Interviewer: A helical phenylalanine sits at the centre of this site on a bacterial hydrogenase maturation protease.

The target is: MKIYVFGNPLVPEDSLPLKYLSELERVFPDINFITVDPNENFPPQGEHNLIILDTVQGIEKPVLLNLSDFESHKKTPVSPHDYDLLFHLLLLKKLGKINTAKIIGIPQYNNESILKEVRQLIINLLRV

The starting minibinder is: SLKKEREERIARGAFEEQMALPKENPEEEYEEGKITKEQKEYLIREYRRPAERSLRKVIKDLYQ

Predicted complex (target, then binder):
């Protein structure tokens, strides 16, 4: 399993995915956590099923955002940051370049329960 | 090629479908009084403009 990790170390509110990375690597040694280079195109060529760890604005708890829910007839309640990524991935799915995409969303603030909840979301993905 | 032109039409169609969210467009909703001018400008700036940039990038990549 690969999880693509987004973050900006120069912006504290967007650095939490990077800050959690060493603990997540210890807990999940068989998961390949790949830090995304902002100067490179995302997703990499040939990646059809994507799992992304990223900061999501306006949430209080970690959430799982699913591309299939975004592309359905449902209205989109996501923040502009997540809309950008999900919309780009939607175009690629419509073109057959990717098949699935999920974002593990982290809130912009840190407390003791956030990392535990992120770990639980990852555990749930491993069971499917 | 015909494949690239077909893929461009698919991408543009997906863009138009998604820009129908909310059901009506921001300009029309503002004219009908459903949203404020500030809400209209926010939706255009934070949702529509980035989506347009993504569409242009995808189309550019089709023709490389």

How do they meet?

Designer: Every structure and outcome here is a computed prediction, not a measurement. That phenylalanine, target Phe87, touches Phe15 and Gln18 on the binder's first helix and Ala51 and Ser54 on its second. Binder Glu46 and Tyr47 meet target Pro80, while binder Glu7 and Ile10 rest against target Leu95.

Interviewer: Is the variant with I10D, A11V and M19Y going to bind worse?

Designer: Yes, far worse by prediction, with no reliable bound pose. In the first helix, Ile10 lies against target Lys94 and Leu95, Ala11 grazes Leu91 and Leu95, and Met19 grazes Tyr83 and Phe87. A charge on a greasy patch or added bulk could be responsible, but this trial cannot separate the changes.

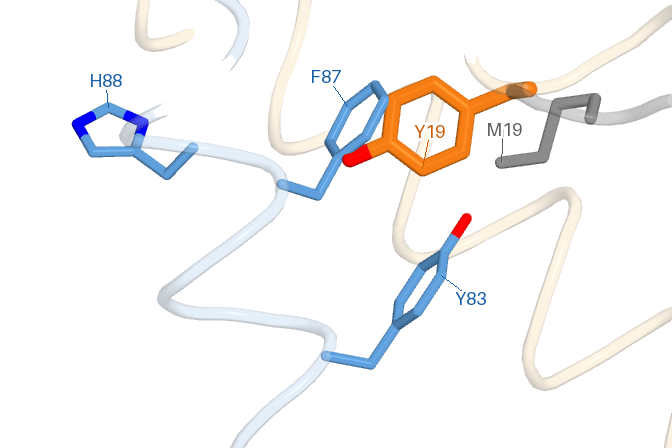
M19Y laid onto the earlier pose near target Tyr83, Phe87 and His88, with the old side chain gray, the new orange and target residues blue. Throughout, dashed lines are the polar contacts of just the one model drawn; the text follows the consensus of the predictions, so the two can differ.

Interviewer: Is A51S favourable or unfavourable for binding?

Designer: Strongly unfavourable, as modelled. Ala51 sits against target Phe87, and with serine the binder cannot be placed confidently. A hydroxyl probably suits that aromatic surface poorly, and serine is also a weaker helix former.

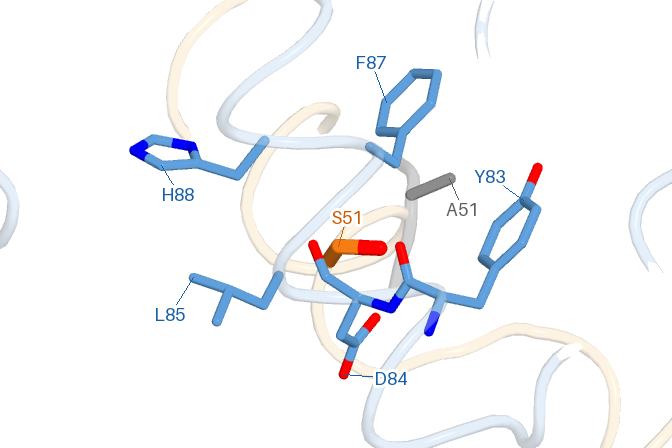
A51S laid onto the earlier pose, near target Tyr83, Asp84 and Phe87.

Interviewer: With E46D, would you call the result a stronger or weaker binder?

Designer: Much weaker, in prediction. Glu46 in the second helix leans on target Pro80, whereas the aspartate variant has no dependable pose. The charge is unchanged, so shorter reach or poorer helix formation may matter. The start remains the running best.

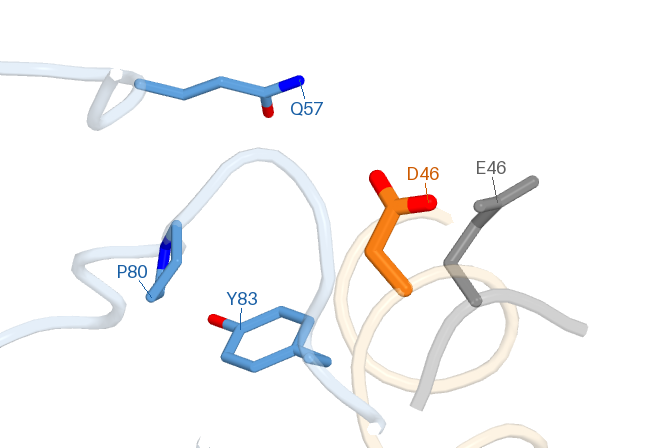
E46D with target Pro80 and Tyr83.

Interviewer: Is S54V going to bind the target worse?

Designer: No, it is predicted to bind better and becomes the running best. Ser54 touches target Phe87 and His88; valine keeps both and adds Asp84. A nonpolar side chain plausibly covers those rings better, even though binder Pro50 loses target Asp84 and binder Leu55 loses target Leu91.

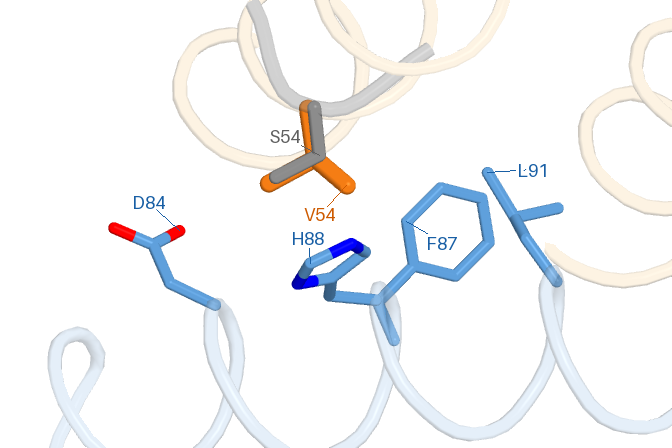
S54V with target Asp84, Phe87, His88 and Leu91.

Interviewer: Would you class P22L as favourable or unfavourable?

Designer: Favourable in the prediction, so it carries forward. Pro22 in the first helix has no steady contact, while leucine reaches target Tyr83. Binder Met19 now meets that ring too, and binder Gln18 hydrogen-bonds to it and touches target Leu90. Removing proline may regularise the helix while leucine adds hydrophobic surface.

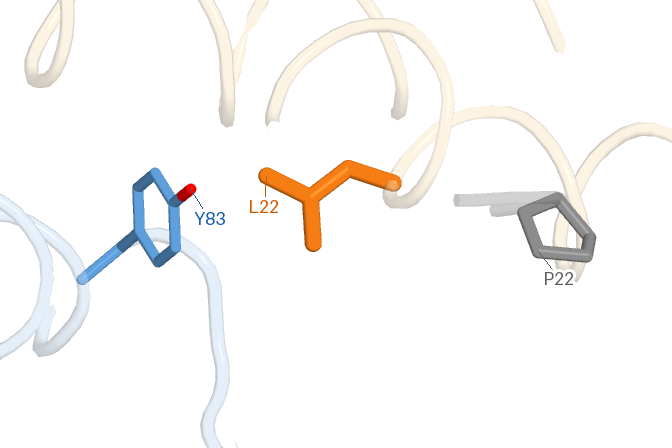
P22L beside target Tyr83, with the old binder laid onto the new pose.

Interviewer: Does E7Y make a stronger or weaker binder?

Designer: Weaker, as computed, so glutamate stays. Both side chains rest on target Leu95 from early in the first helix. The ring gains no new partner, and the contacts do not explain the decline.

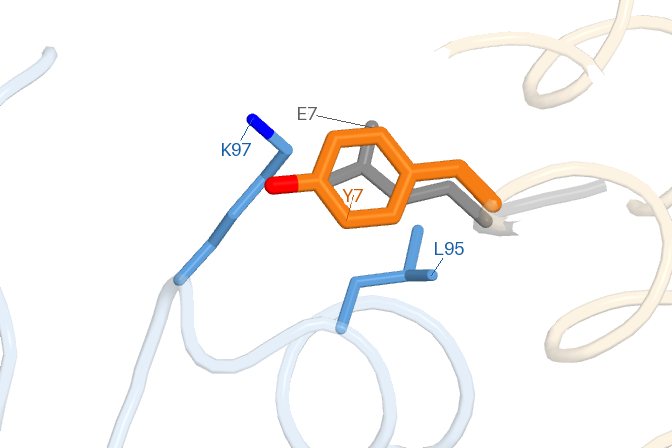
E7Y with target Leu95 and Lys97.

Interviewer: Will the P26L variant bind worse?

Designer: No, better by prediction, making it the running best. Neither residue at this first-helix position steadily touches the target, and binder Gln18 loses its hydrogen bond to target Tyr83. The benefit may be internal, since leucine supplies the backbone hydrogen that proline lacks for helical bonding.

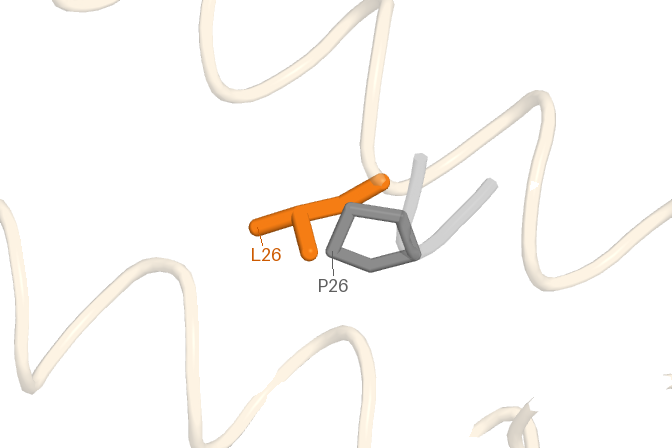
P26L, with no target residue close enough to draw.

Interviewer: Are Q18Y, E27Q and P50V together favourable or unfavourable?

Designer: Favourable, as modelled, and all three are kept. Gln18 touches target Phe87 and Leu90; tyrosine extends that to Glu71 and Lys94. In the second helix, Val50 keeps the contact proline has with target Asp84 in the running best and adds Tyr83. Position 27 in the first helix has no steady contact either way. Binder Leu21 also gains target Ser72, and binder Glu24 hydrogen-bonds to target His73. Broader coverage may explain the gain, but this trial credits no single change.

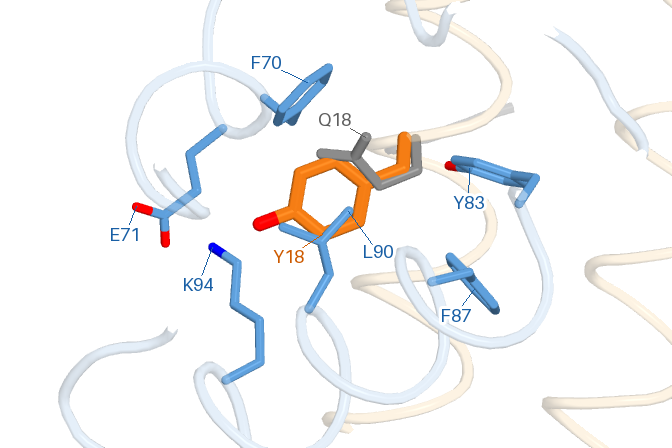
Q18Y with target Glu71, Phe87, Leu90 and Lys94.

Interviewer: If Y18V were made, would the binder be stronger or weaker?

Designer: Predicted weaker, so Tyr18 stays. Valine retains target Phe87 but gives up Glu71, Leu90 and Lys94. Binder Met19, Leu21 and Leu22 also shed contacts, although binder Tyr47 gains a hydrogen bond to the backbone of target Val78. Valine seems too short to span this patch.

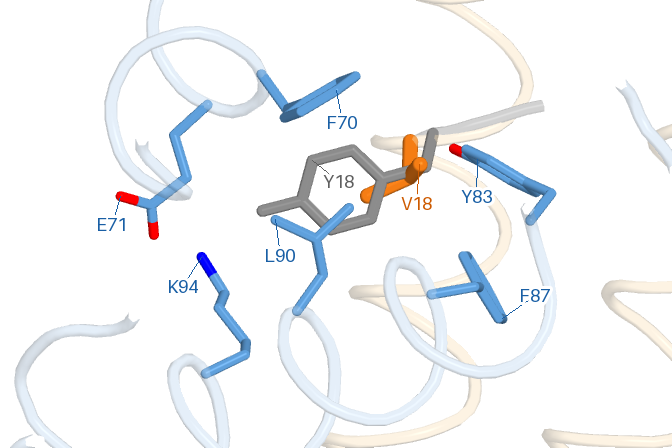
Y18V with target Glu71, Phe87, Leu90 and Lys94.

Interviewer: Is E17R going to bind worse?

Designer: No, about equally in prediction, and it is not adopted. Glu17 in the first helix forms a salt bridge with target Lys94, while arginine puts like charges together. Binder Glu24 and Asn25 lose hydrogen bonds to target His73 as well. These polar contacts may contribute little, perhaps because water competes for them.

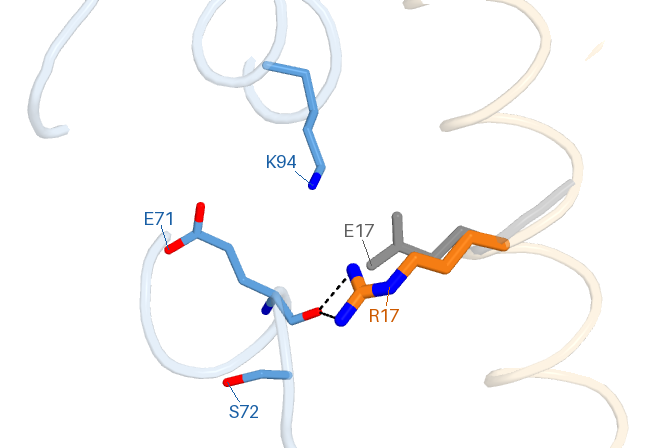
E17R with target Glu71, Ser72 and Lys94.

Interviewer: Tell me whether A51T is favourable or unfavourable.

Designer: Unfavourable, as computed, so Ala51 remains. Threonine keeps target Phe87 and adds Tyr83, but the binder's first helix trades contacts with target Glu71, Ser72 and Tyr83 for others with His73. Serine and threonine both add size and a hydroxyl, suggesting this spot prefers a small, nonpolar helix former.

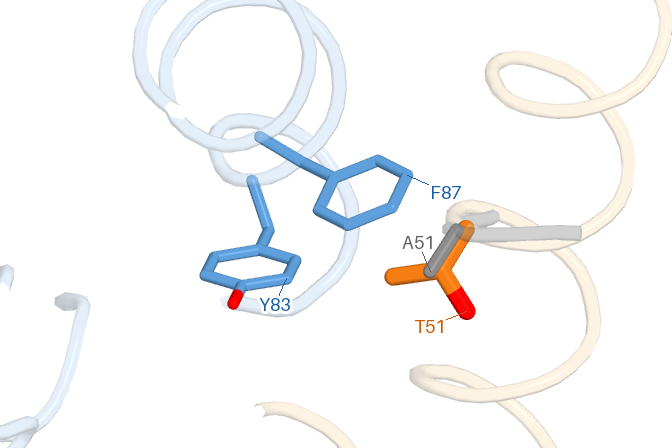
A51T with target Tyr83 and Phe87.

Interviewer: Would Y47T give a stronger or weaker binder?

Designer: Far weaker, by prediction, and it is dropped. Tyr47 hydrogen-bonds to the backbone of target Pro77 and nestles against Pro77, Ser79, Pro80 and Tyr83. Threonine keeps only Tyr83, and binder Tyr18 and Met19 lose contacts too. The long ring probably anchors the target loop by carrying a hydroxyl where threonine cannot reach.

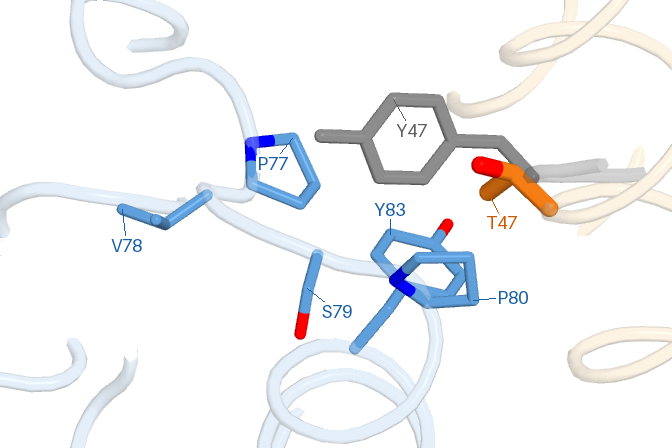
Y47T with target Pro77, Ser79, Pro80 and Tyr83.

Interviewer: Will E24D bind the target worse?

Designer: No, it is expected to bind about equally, and Glu24 stays. At this first-helix position, the shorter aspartate still touches target His73 but loses the hydrogen bond, again suggesting that bond is dispensable.

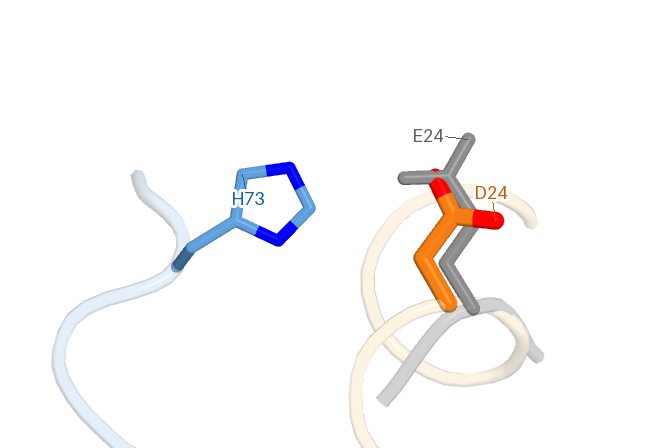
E24D with target His73.

Interviewer: Is E29K favourable or unfavourable?

Designer: Neither; the prediction looks neutral, and the running best stands. Glu29 in the first helix only brushes target Thr76, and lysine has no steady partner. Binder Lys57 gains a hydrogen bond to target Asn41, while some contacts with target Glu71, Ser72 and His73 disappear. This peripheral position apparently tolerates either charge.

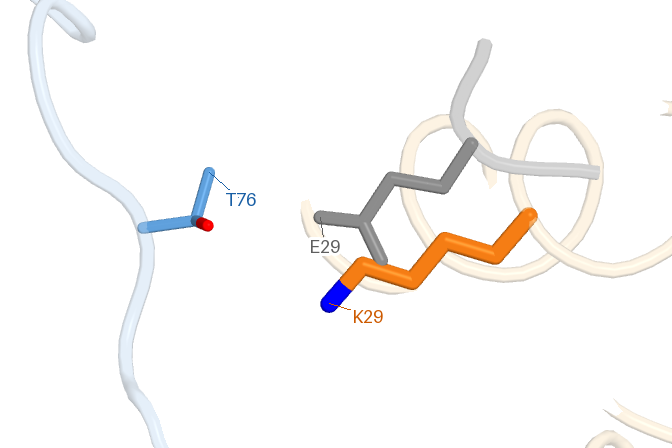
E29K with target Thr76.

Interviewer: With E46Y, would you expect stronger or weaker binding?

Designer: Much weaker, as modelled, so Glu46 is retained. Tyrosine still touches target Pro80, but binder Tyr18 loses target Glu71 and Lys94, and binder Met19 loses target Tyr83. New contacts with target Lys75 and Asn41 apparently do not compensate. Since aspartate also fares badly, glutamate's combination of length and charge may matter, though its contact alone does not show why.

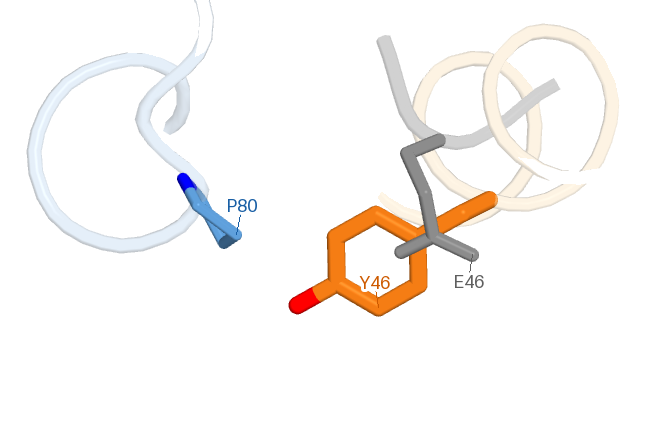
E46Y with target Pro80.

Interviewer: Is the E7M variant going to bind worse?

Designer: No, about equally by prediction, so Glu7 stays. Methionine keeps target Leu95 but forfeits the salt bridge glutamate now makes with target Lys97, and binder Glu24 loses its hydrogen bond to target His73. Given the tyrosine result, a flexible side chain may matter more here than charge.

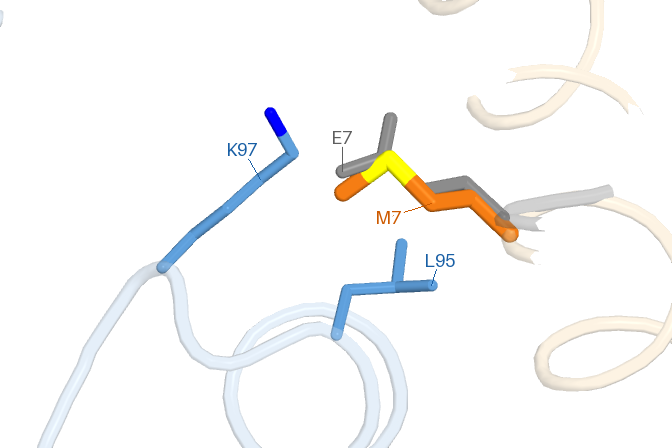
E7M with target Leu95 and Lys97.

Interviewer: Which design comes out best overall?

Designer: The one carrying Q18Y, P22L, P26L, E27Q, P50V and S54V. It is predicted to bind far better than the start, with a confidently modelled interface.

Its sequence is: SLKKEREERIARGAFEEYMALLKENLQEEYEEGKITKEQKEYLIREYRRVAERVLRKVIKDLYQ

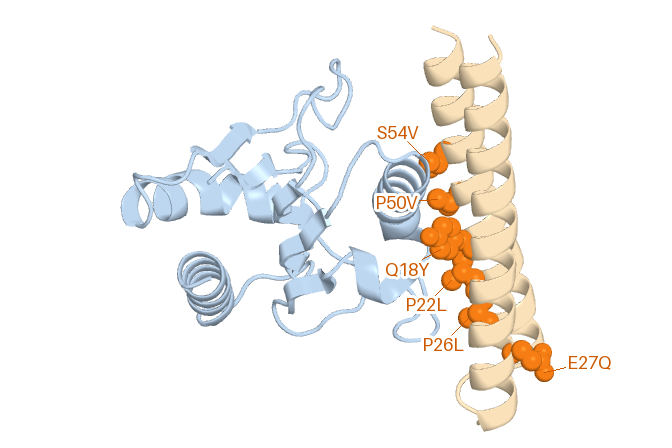
The whole final complex, with the target pale blue, the binder pale orange and side chains that differ from the start as orange spheres.

Interviewer: What does this target want from a binder?

Designer: The predictions favour nonpolar cover over target Tyr83 and Phe87, with a small alanine at binder position 51, valine at 54 and leucine at 22. Binder Phe15, Met19 and Val50 join that cover, and Ile10 and Val58 meet the target's nearby leucines, though none is tested alone. They also favour two long aromatics, binder Tyr18 reaching from target Phe87 to Lys94 and binder Tyr47 bonding to the target loop, along with binder Glu46 beside target Pro80.

They disfavour proline at binder positions 22 and 26, serine or threonine at 51, short branched replacements at 18 and 47, aspartate or tyrosine at 46, and tyrosine at 7. The binder's glutamates at 17, 24 and 29 look more forgiving, suggesting that close fit around the target's aromatic rings matters more than polar contacts at the rim.